What makes an antibody suit a hemerythrin family protein, in questions and answers

The target is a hemerythrin family protein from Aliamphritea: MEKTSDLIWQDTQHQELFRLIDKIKEDGVEADIFVRLYDYAEHHFSLEEAYMRESGYPDIESHIAAHNKFRQELTNMVTQHHDYDEVLRESLATFLSEWLKRHIWGVDKQFEAYILSSDIK
The starting design is an antibody Fv, with HC the heavy chain and LC the light chain, each numbered sequentially along the chain shown: VH: EVQLVESGGGLVQPGGSLRLSCAASGFTLRYYFIHWVRQAPGKGLEWVARILPKFRITNYADSVKGRFTISADTSKNTAYLQMNSLRAEDTAVYYCARSLSPFGSGYFAYWGQGTLVTVSS VL: DIQMTQSPSSLSASVGDRVTITCRASQDIDSWLAWYQQKPGKAPKLLIYSAFILQSGVPSRFSGSGSGTDFTLTISSLQPEDFATYYCQQSFETPWTFGQGTKVEIK

In silico complex, binder last:
């Protein structure tokens, strides 16, 4: 998959998130894959937010707001749907893929640029 | 306020059965993993089982698989641990714990007070 | 199953001391690690998750570090309420497993 960040840990986590999203689309995959994806997304967001605090990233609040919007929208989608069926799986895969692409090439790129400029010696 | 209250512990003979309850308040149990974690007297912590009621996901430690059954009654906001074929090594304080966030995470953010199970002749 | 090994098993320290506790995983667990504090007769309390992120309400004297297989919990200046047993726990894959614990005692 195409590289998403020059921050190795961030690119690695983005690649894993896309891999998990692709697994959600596969026939016969149980709800366990969604749980793994949700855990990994929370893990990714928590590490980004912690690094932003540590580095003094000035736009941290808008980045956290994007993460919270994701959490809210994802939670609403899952709680409003009674079963883990093909309709929910397709909806989740579409939402997650579109959101993650927008997030990576938007706010994550801004953070990456901040960190790389501060680490130049 | 998030609270978890365990009950149902007691003295039981080897080969016997016991059912533990974990009454939850301050959150909707359906959307969270509830875990059982036990601690033998003077010993460390051992994860036992988990349930996510929304997707009917359950997992068990190998030491209890086939003997213990975790379940939930979402109308009562309560999780249960049915323990069958009890052995002396099952003697422990049993805690229920909730994950940090809905749908995920193996991080145990909220714990009950524990209930003691003693398996002895 | 992933085995978690803590070091030391116990230590004695004085108020004001810097205390470090280490935890080693039997395989790479990235940063999927939590630290818990447990006092006698009480349930464990989550201190740190994702190896270094402080749980809400946890004092800043607690910190965590590490990734991969080697992790450290540090208490920068030990306080009287910090005498307890500390556990690490991997959250990388089921079954979730804990270290054997490190008891921090008053010297």
């Amino acid at each position: 998959m195409e590289k998403t960040s020059d921050l190795i840990w961030q690119d690695t986590q983005h690649q894993e998130l896309f891999r998990l999203i692709d697994k959600i689309k596969e026939d016969g995959v149980e709800a366990d894959i969604f749980v793994r994806l949700y855990d990994y997304a929370e893990h990714h967001f928590s590490l980004e937010e912690a690094y932003m605090r540590e580095s003094g990233y000035p736009d941290i609040e808008s980045h956290i707001a994007a993460h919270n919007k994701f959490r809210q929208e994802l939670t609403n989608m899952v709680t409003q749907h009674h079963d883990y069926d093909e309709v929910l799986r397709e909806s989740l895969a579409t939402f997650l893929s579109e959101w993650l692409k927008r997030h990576i090439w938007g706010v994550d790129k801004q953070f990456e640029a901040y960190i790389l400029s501060s680490d130049i010696k | 306020e998030v609270q978890l209250v365990e009950s149902g512990g007691g003295l039981v003979q080897p080969g016997g059965s016991l059912r533990l309850s974990c009454a939850a308040s301050g959150f909707t149990l359906r959307y969270y993993f509830i875990h059982w974690v036990r601690q033998a007297p003077g010993k460390g912590l051992e994860w036992v089982a988990r349930i996510l009621p929304k997707f009917r996901i359950t997992n068990y430690a190998d030491s209890v698989k086939g003997r213990f059954t975790i379940s939930a009654d979402t109308s009562k906001n309560t999780a249960y641990l049915q323990m069958n074929s009890l052995r002396a090594e099952d003697t422990a304080v049993y805690y229920c714990a909730r994950s940090l966030s809905p749908f995920g995470s193996g991080y145990f953010a909220y714990w009950g007070q524990g209930t003691l199970v003693t398996v002895s002749s | 199953d992933i085995q978690m090994t803590q070091s030391p098993s116990s230590l004695s320290a004085s108020v004001g001391d810097r205390v470090t506790i280490t935890c080693r995983a039997s395989q790479d667990i990235d940063s999927w690690l939590a630290w818990y504090q447990q006092k006698p007769g009480k349930a464990p309390k989550l201190l740190i998750y994702s190896a270094f992120i402080l749980q809400s309400g946890v004092p800043s004297r607690f910190s965590g570090s590490g990734s991969g297989t080697d992790f450290t919990l540090t208490i920068s200046s030990l306080q009287p309420e910090d005498f307890a047993t500390y556990y690490c726990q991997q959250s990388f894959e089921t079954p979730w497993t804990f270290g054997q614990g490190t008891k921090v005692e008053i010297k």

Every structure here is a computed model, and every effect on binding is a computed score's estimate, not the result of an experiment.

Round 1. Does changing HC F33L together with LC D30Y in the starting design cost us anything in binding to the target?

Prediction: Yes, binding is lost, and by a large margin, so the starting design remains the best design so far. F33 sits in CDR-H1, where its ring rests against the target's V35. D30, in CDR-L1, only skims the target's Q13 and H43. The model finds no dependable position for the changed antibody, so there are no new contacts to read. One inference is that leucine, smaller and without a ring, covers V35 less well, but the two changes arrive together and the loss can't be pinned on either.

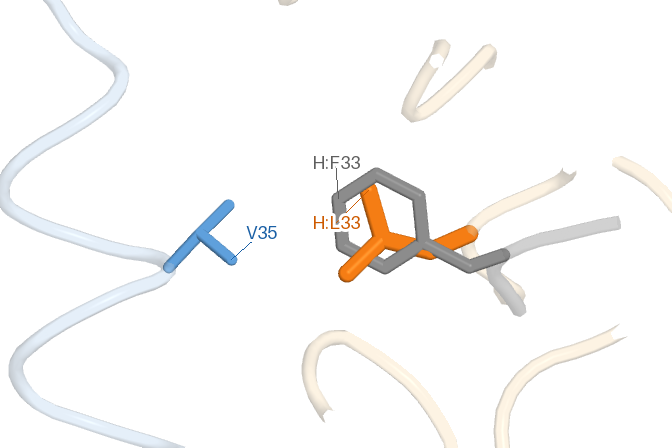
Close-up of HC F33L beside the target's V35, with the old side chain in gray, the new one in orange and the target in blue. Throughout, dashed lines are the polar contacts of just the one model drawn; the description keeps to bonds found in a majority of the models.

Round 2. Is binding gained or reduced with HC Y31A, HC S101P and HC S105Y, all made in the best design so far?

Prediction: Reduced, and heavily; the best design so far stays as it is. Y31 in CDR-H1 lies against the target's T79. The other two are in CDR-H3: S101 makes only slight contact with the target's Y38 and E42, while S105 hydrogen-bonds to D39 through its own backbone. Again the model can't place the changed antibody with confidence. Alanine removes the whole ring that covers T79, which may be part of the problem, though three changes at once leave the blame shared.

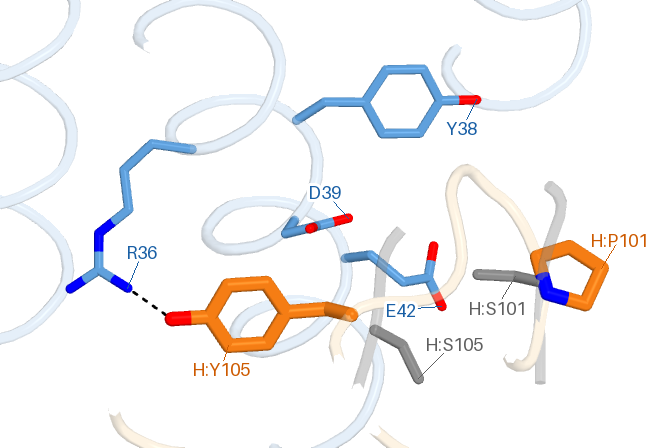
Close-up of HC S105Y and HC S101P near the target's R36, Y38, D39 and E42.

Round 3. How is binding affected by HC L52N plus LC S31W in the best design so far?

Prediction: Negatively, and the drop is large, so neither change is kept. L52, in CDR-H2, lightly touches the target's V35, and S31, in CDR-L1, lightly touches H43. No trustworthy arrangement emerges for the new pair. Asparagine is polar and V35 is not, so that swap looks like a poor match, but this is an inference, and the tryptophan on the light chain could matter as much or more.

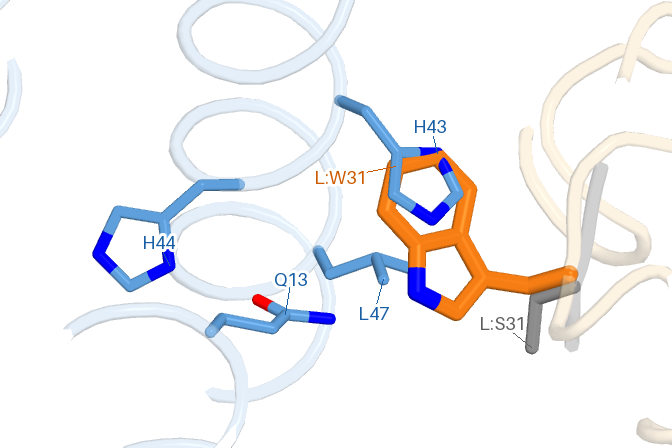
Close-up of LC S31W, laid onto the earlier design's pose, near the target's Q13, H43, H44 and L47.

Round 4. Verdict on HC P102I, HC G104Y and LC W32F, made together in the best design so far?

Prediction: Beneficial. Binding is expected to improve clearly, and this version becomes the best design so far. In CDR-H3, P102 and G104 begin with only slight contact, P102 with the target's Y38 and G104 with Y38 and D39. Afterward I102 rests on T75, and Y104 lies against D39 and E42. In CDR-L1, F32 keeps W32's contacts with Y40 and H43 but gives up D39. Nearby, the unchanged LC D30 picks up a hydrogen bond to Y40, while HC F103 loses contact with F34 and T75. The likeliest reason is that larger side chains now fill places where proline and glycine offered little, but the three changes can't be credited separately.

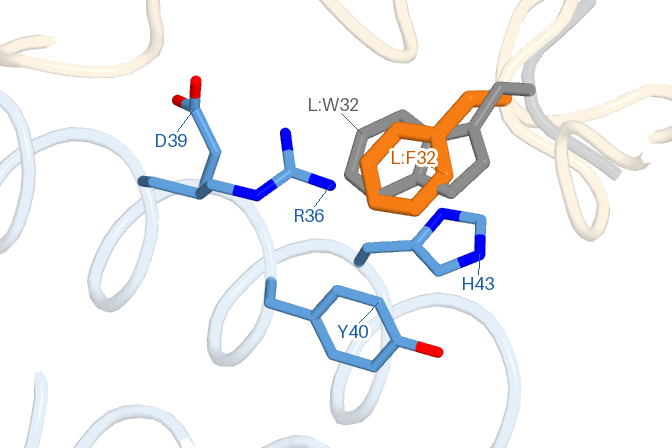
Close-up of LC W32F near the target's R36, D39, Y40 and H43.

Round 5. Choose one label for HC Y31L, LC F32Q and LC I53S as a set in the best design so far: beneficial, detrimental, or neutral.

Prediction: Detrimental, strongly so, and the set is dropped. Y31 covers the target's T79 from CDR-H1. F32 in CDR-L1 lies against Y40 and H43, and I53 in CDR-L2 against S46 and A50. With all three replaced, the model settles on no reliable position. Serine gives up the nonpolar bulk that isoleucine sets beside A50, a plausible contributor, yet nothing here separates it from the other two.

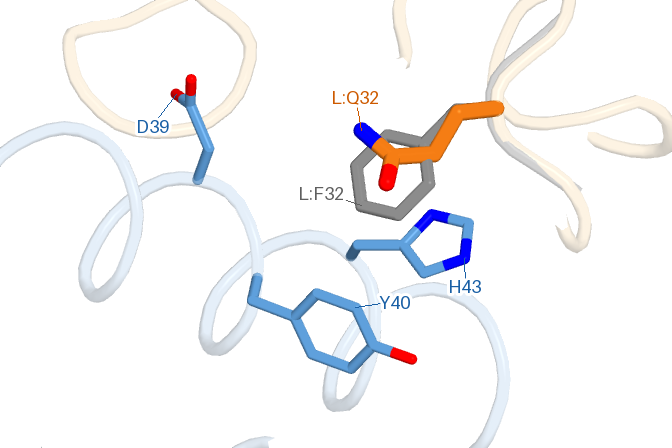
Close-up of LC F32Q, laid onto the earlier design's pose, near the target's D39, Y40 and H43.

Round 6. Tell me what LC S31L, on its own in the best design so far, does to affinity for the target.

Prediction: Lowers it, by a clear but not extreme amount, so S31 stays. This CDR-L1 residue touches the target's L47 as serine and still touches it as leucine. Two nonpolar side chains ought to get along, so the contacts don't explain the result. Since nothing else is changed, the predicted loss does belong to this substitution.

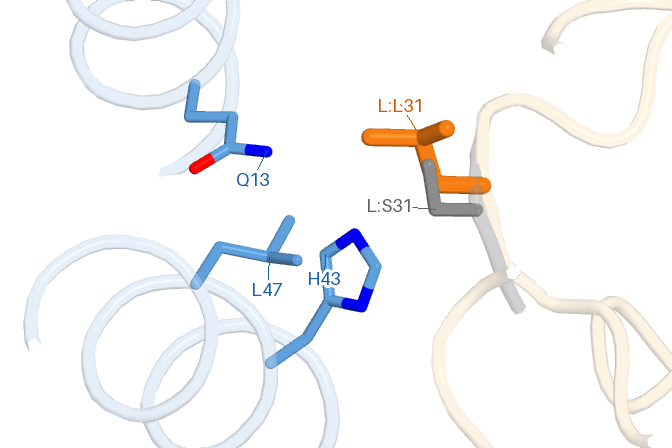
Close-up of LC S31L near the target's Q13, H43 and L47.

Round 7. Does HC S105R cost the best design so far anything in binding to the target?

Prediction: Yes, a great deal of binding is lost, and S105 is retained. This CDR-H3 serine reaches the target's D39 twice, with one hydrogen bond from its backbone and another from its side chain. Arginine's positive charge might seem a natural partner for a negative aspartate, but the model finds no convincing position for it. Arginine is far larger than serine, so crowding is a reasonable inference, and it would also fit the loss in the round that included S105Y.

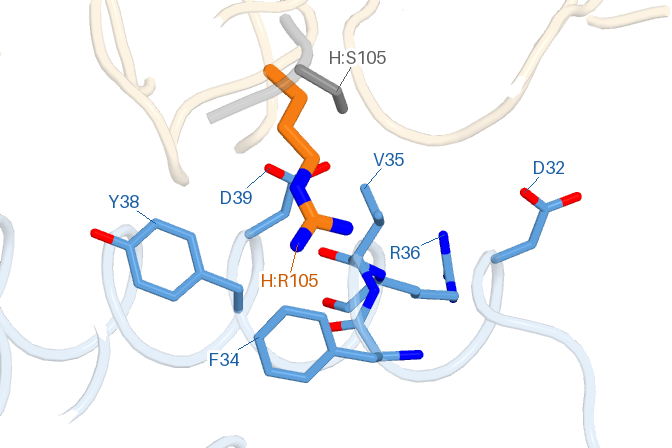
Close-up of HC S105R, laid onto the earlier design's pose, near the target's D32, F34, V35, R36, Y38 and D39.

Round 8. Is binding gained or reduced with HC I57H, HC Y104L and LC S50T in the best design so far?

Prediction: Reduced, by a wide margin, and all three are set aside. I57 in CDR-H2 sits against the target's A31 and D32. Y104 in CDR-H3 lies along D39 and E42, and S50 in CDR-L2 just grazes H43 and L47. The changed complex has no dependable model. Leucine lacks tyrosine's polar hydroxyl, a likely drawback beside two acidic residues, but the round can't show how much each change matters.

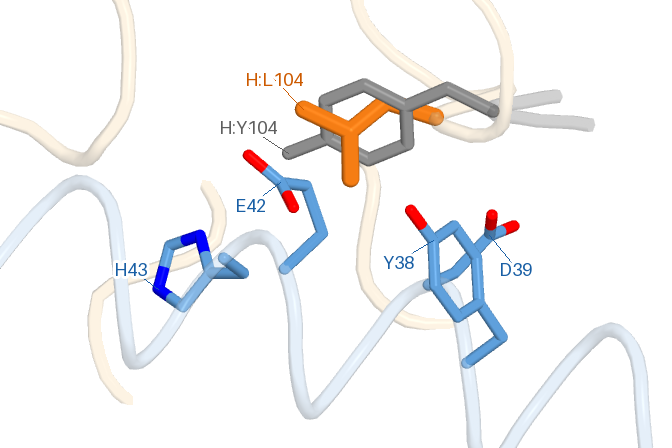
Close-up of HC Y104L near the target's Y38, D39, E42 and H43.

Round 9. How is binding affected by HC F103Y, LC D30Y and LC F32Q in the best design so far?

Prediction: It isn't, really; the estimate comes out about the same, and the best design so far is kept. What does change is the way the antibody sits. F103 in CDR-H3 first touches the target's Y38 and V78. Y103 instead meets Y38, A41, E42, R71 and L74, and hydrogen-bonds to E42. On the light chain, D30 trades hydrogen bonds to Q13, Y40 and H43 for contact, as Y30, with H43, S46 and L47, while Q32 moves from Y40 and H43 to E42 and S46. HC Y104 gains R71 but leaves D39, and CDR-H2 loses some of its hold, F55 on Y84 and I57 on A31. Perhaps the gains and losses simply offset each other.

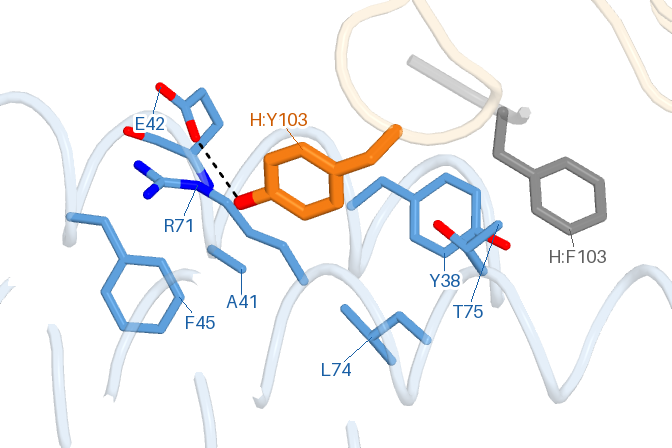
Close-up of HC F103Y, with the old binder laid onto the new pose, near the target's Y38, A41, E42, F45, R71, L74 and T75.

Round 10. Verdict on HC K54F, made alone in the best design so far?

Prediction: Beneficial. Binding is expected to improve clearly, and the change is carried forward in a new best design so far. K54, in CDR-H2, uses its side chain to hydrogen-bond to the backbone of the target's V78, H81 and H82, and it also touches V78. F54 gives up those hydrogen bonds and lies against V78, D83, Y84 and L88. A nonpolar aromatic ring probably suits V78, Y84 and L88 better than a charged lysine does. With no other change in play, the predicted gain can be credited to this one.

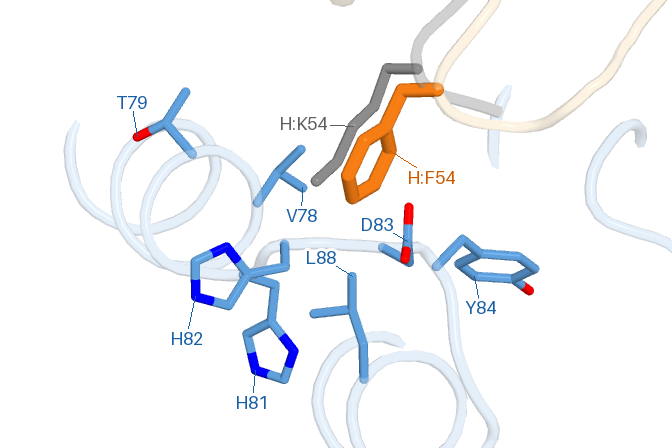
Close-up of HC K54F near the target's V78, T79, H81, H82, D83, Y84 and L88.

Round 11. Choose one label for HC F55Y with LC S50T in the best design so far: beneficial, detrimental, or neutral.

Prediction: Beneficial, by a clear step, and the pair gives a new best design so far. F55, also in CDR-H2, touches the target's A31, Y84 and L92. Y55 keeps A31 and Y84, swaps L92 for Y38, and adds a hydrogen bond to Y38. In CDR-L2, T50 now rests on L47, which S50 only grazed. In CDR-H1, Y31 gains a hydrogen bond to the backbone of T79, while R30 loses its salt bridge with D83 but bonds to the side chain of H82. Tyrosine keeps the ring and adds a hydroxyl, which may be the advantage, though the threonine shares the credit.

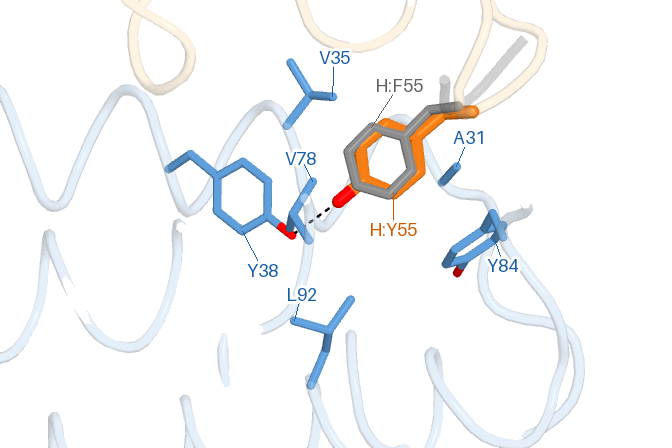
Close-up of HC F55Y near the target's A31, V35, Y38, V78, Y84 and L92.

Round 12. Tell me what HC Y104G with LC T50S does to the best design so far's affinity for the target.

Prediction: Lowers it sharply, so Y104 and T50 both stay. Y104 lies against the target's E42 and hydrogen-bonds to S46; G104 is left with a faint touch on Y38 and D39. S50 likewise slips back to slight contact with H43, S46 and L47. Farther off, Y31 loses its bond to the backbone of T79. Glycine has no side chain to reach E42 or S46, which is the simplest inference, but the two changes are not tested apart.

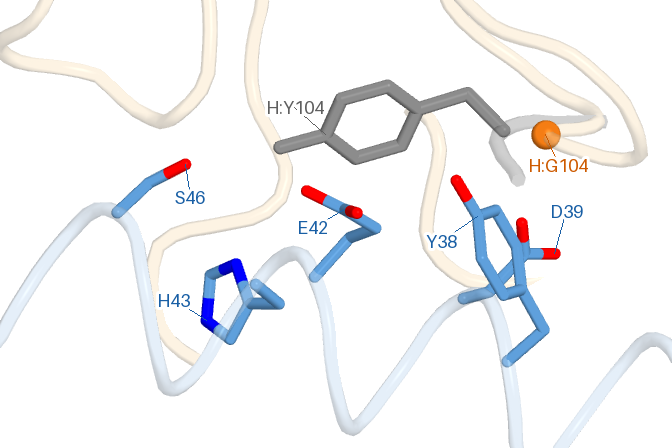
Close-up of HC Y104G near the target's Y38, D39, E42, H43 and S46.

Round 13. Does putting HC F54V and HC Y104F into the best design so far cost us anything in binding to the target?

Prediction: Yes, binding falls a long way, and neither is adopted. F54 spreads over the target's V78, H81, H82, D83, Y84 and L88, whereas V54 keeps only weak contact with V78, H82, D83 and Y84. F104 still meets E42 and adds D39 and H43, but the hydrogen bond to S46 is gone. Y55 also loses its hydrogen bond to Y38. Valine is smaller and has no ring, so it probably covers this patch poorly; the share due to Y104F remains unknown.

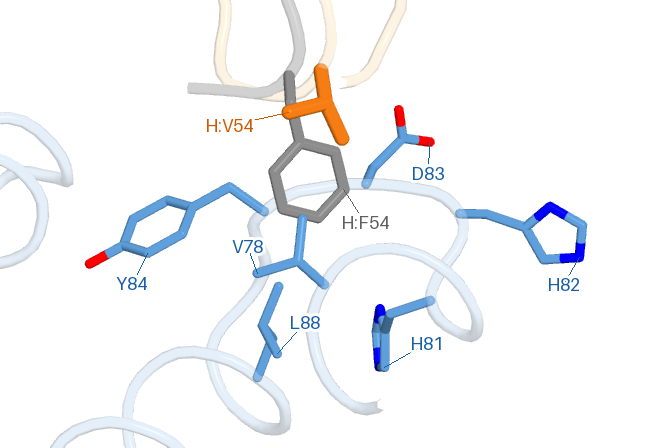
Close-up of HC F54V near the target's V78, H81, H82, D83, Y84 and L88.

Round 14. Is binding gained or reduced with HC I102N alone in the best design so far?

Prediction: Reduced, clearly though not drastically, and I102 is kept. In CDR-H3, I102 rests against the target's T75; N102 hydrogen-bonds to T75 instead. Meanwhile F103 loses a backbone-to-backbone hydrogen bond with D39, and Y31 loses its bond to the backbone of T79. R30 regains a salt bridge with D83. It seems that one new polar contact doesn't repay what is given up.

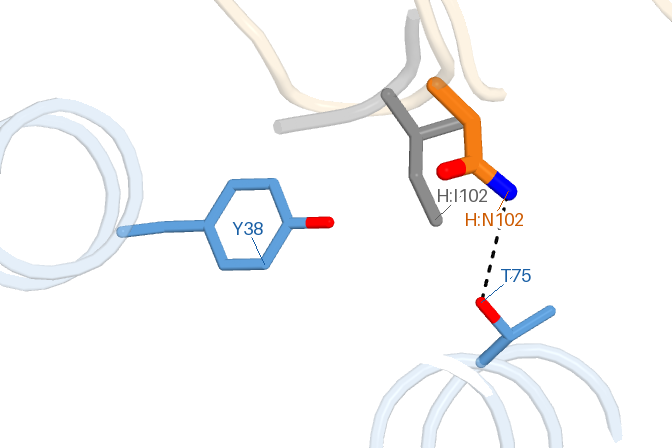
Close-up of HC I102N near the target's Y38 and T75.

Round 15. How is binding affected by HC I102Y alone in the best design so far?

Prediction: Negatively, with a large drop, so I102 stays here too. Y102 still touches the target's T75, just as isoleucine does. Y31 again loses its bond to the backbone of T79, and R30 again regains the salt bridge with D83, but similar shifts accompany the milder loss with asparagine. The contacts therefore don't explain why tyrosine fares so much worse.

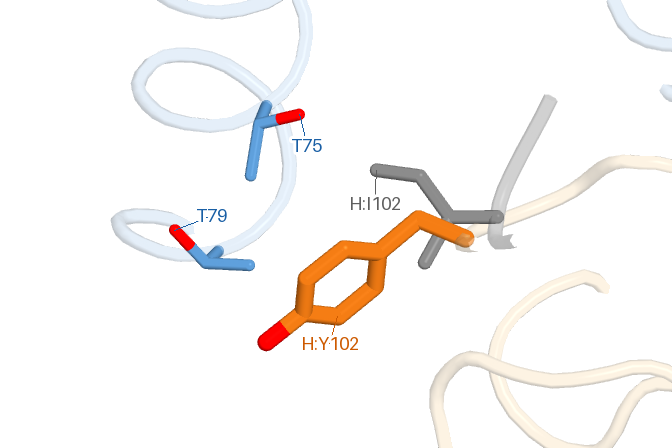
Close-up of HC I102Y near the target's T75 and T79.

So which design comes out best overall? It is the one from round 11, predicted to bind far better than the starting design. It carries HC K54F, F55Y, P102I and G104Y, and LC W32F and S50T: VH: EVQLVESGGGLVQPGGSLRLSCAASGFTLRYYFIHWVRQAPGKGLEWVARILPFYRITNYADSVKGRFTISADTSKNTAYLQMNSLRAEDTAVYYCARSLSIFYSGYFAYWGQGTLVTVSS VL: DIQMTQSPSSLSASVGDRVTITCRASQDIDSFLAWYQQKPGKAPKLLIYTAFILQSGVPSRFSGSGSGTDFTLTISSLQPEDFATYYCQQSFETPWTFGQGTKVEIK

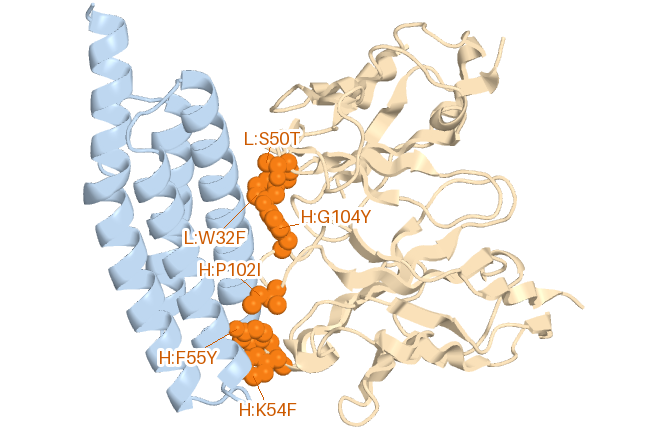
The whole final complex, with the target in pale blue, the binder in pale orange, and the side chains that differ from the start as orange spheres.

What, then, does this target want from a binder? The predictions favor a broad aromatic side chain at HC 54, over the target's V78, Y84 and L88; phenylalanine beats lysine there when tested alone, and valine appears only in a losing pair. At HC 55, tyrosine looks good beside A31, Y38 and Y84, with threonine at LC 50 sharing the credit.

In CDR-H3, the predictions favor isoleucine at HC 102, where both asparagine and tyrosine lose on their own. They also favor tyrosine at HC 104, near E42 and S46: leucine, glycine and phenylalanine all appear in losing rounds, though always with other changes. HC 105 is best left as a small serine beside D39, since arginine alone is costly and tyrosine fails in company.

Keeping HC Y31 near T79, F33 near V35 and I57 near A31 and D32 is also the safer course, though their replacements were only tried in combination. On the light chain, serine at 31 is preferred to leucine, and I53 is worth keeping near S46, with the same doubt about combinations. LC 32 is less settled: glutamine there sits in one heavy loss and one neutral round.

What to avoid, on these predictions, is bulk at HC 105, the loss of the ring at HC 54, and the assumption that keeping a contact keeps the binding. LC S31L and HC I102Y both still touch their old partners, and both are predicted to bind worse.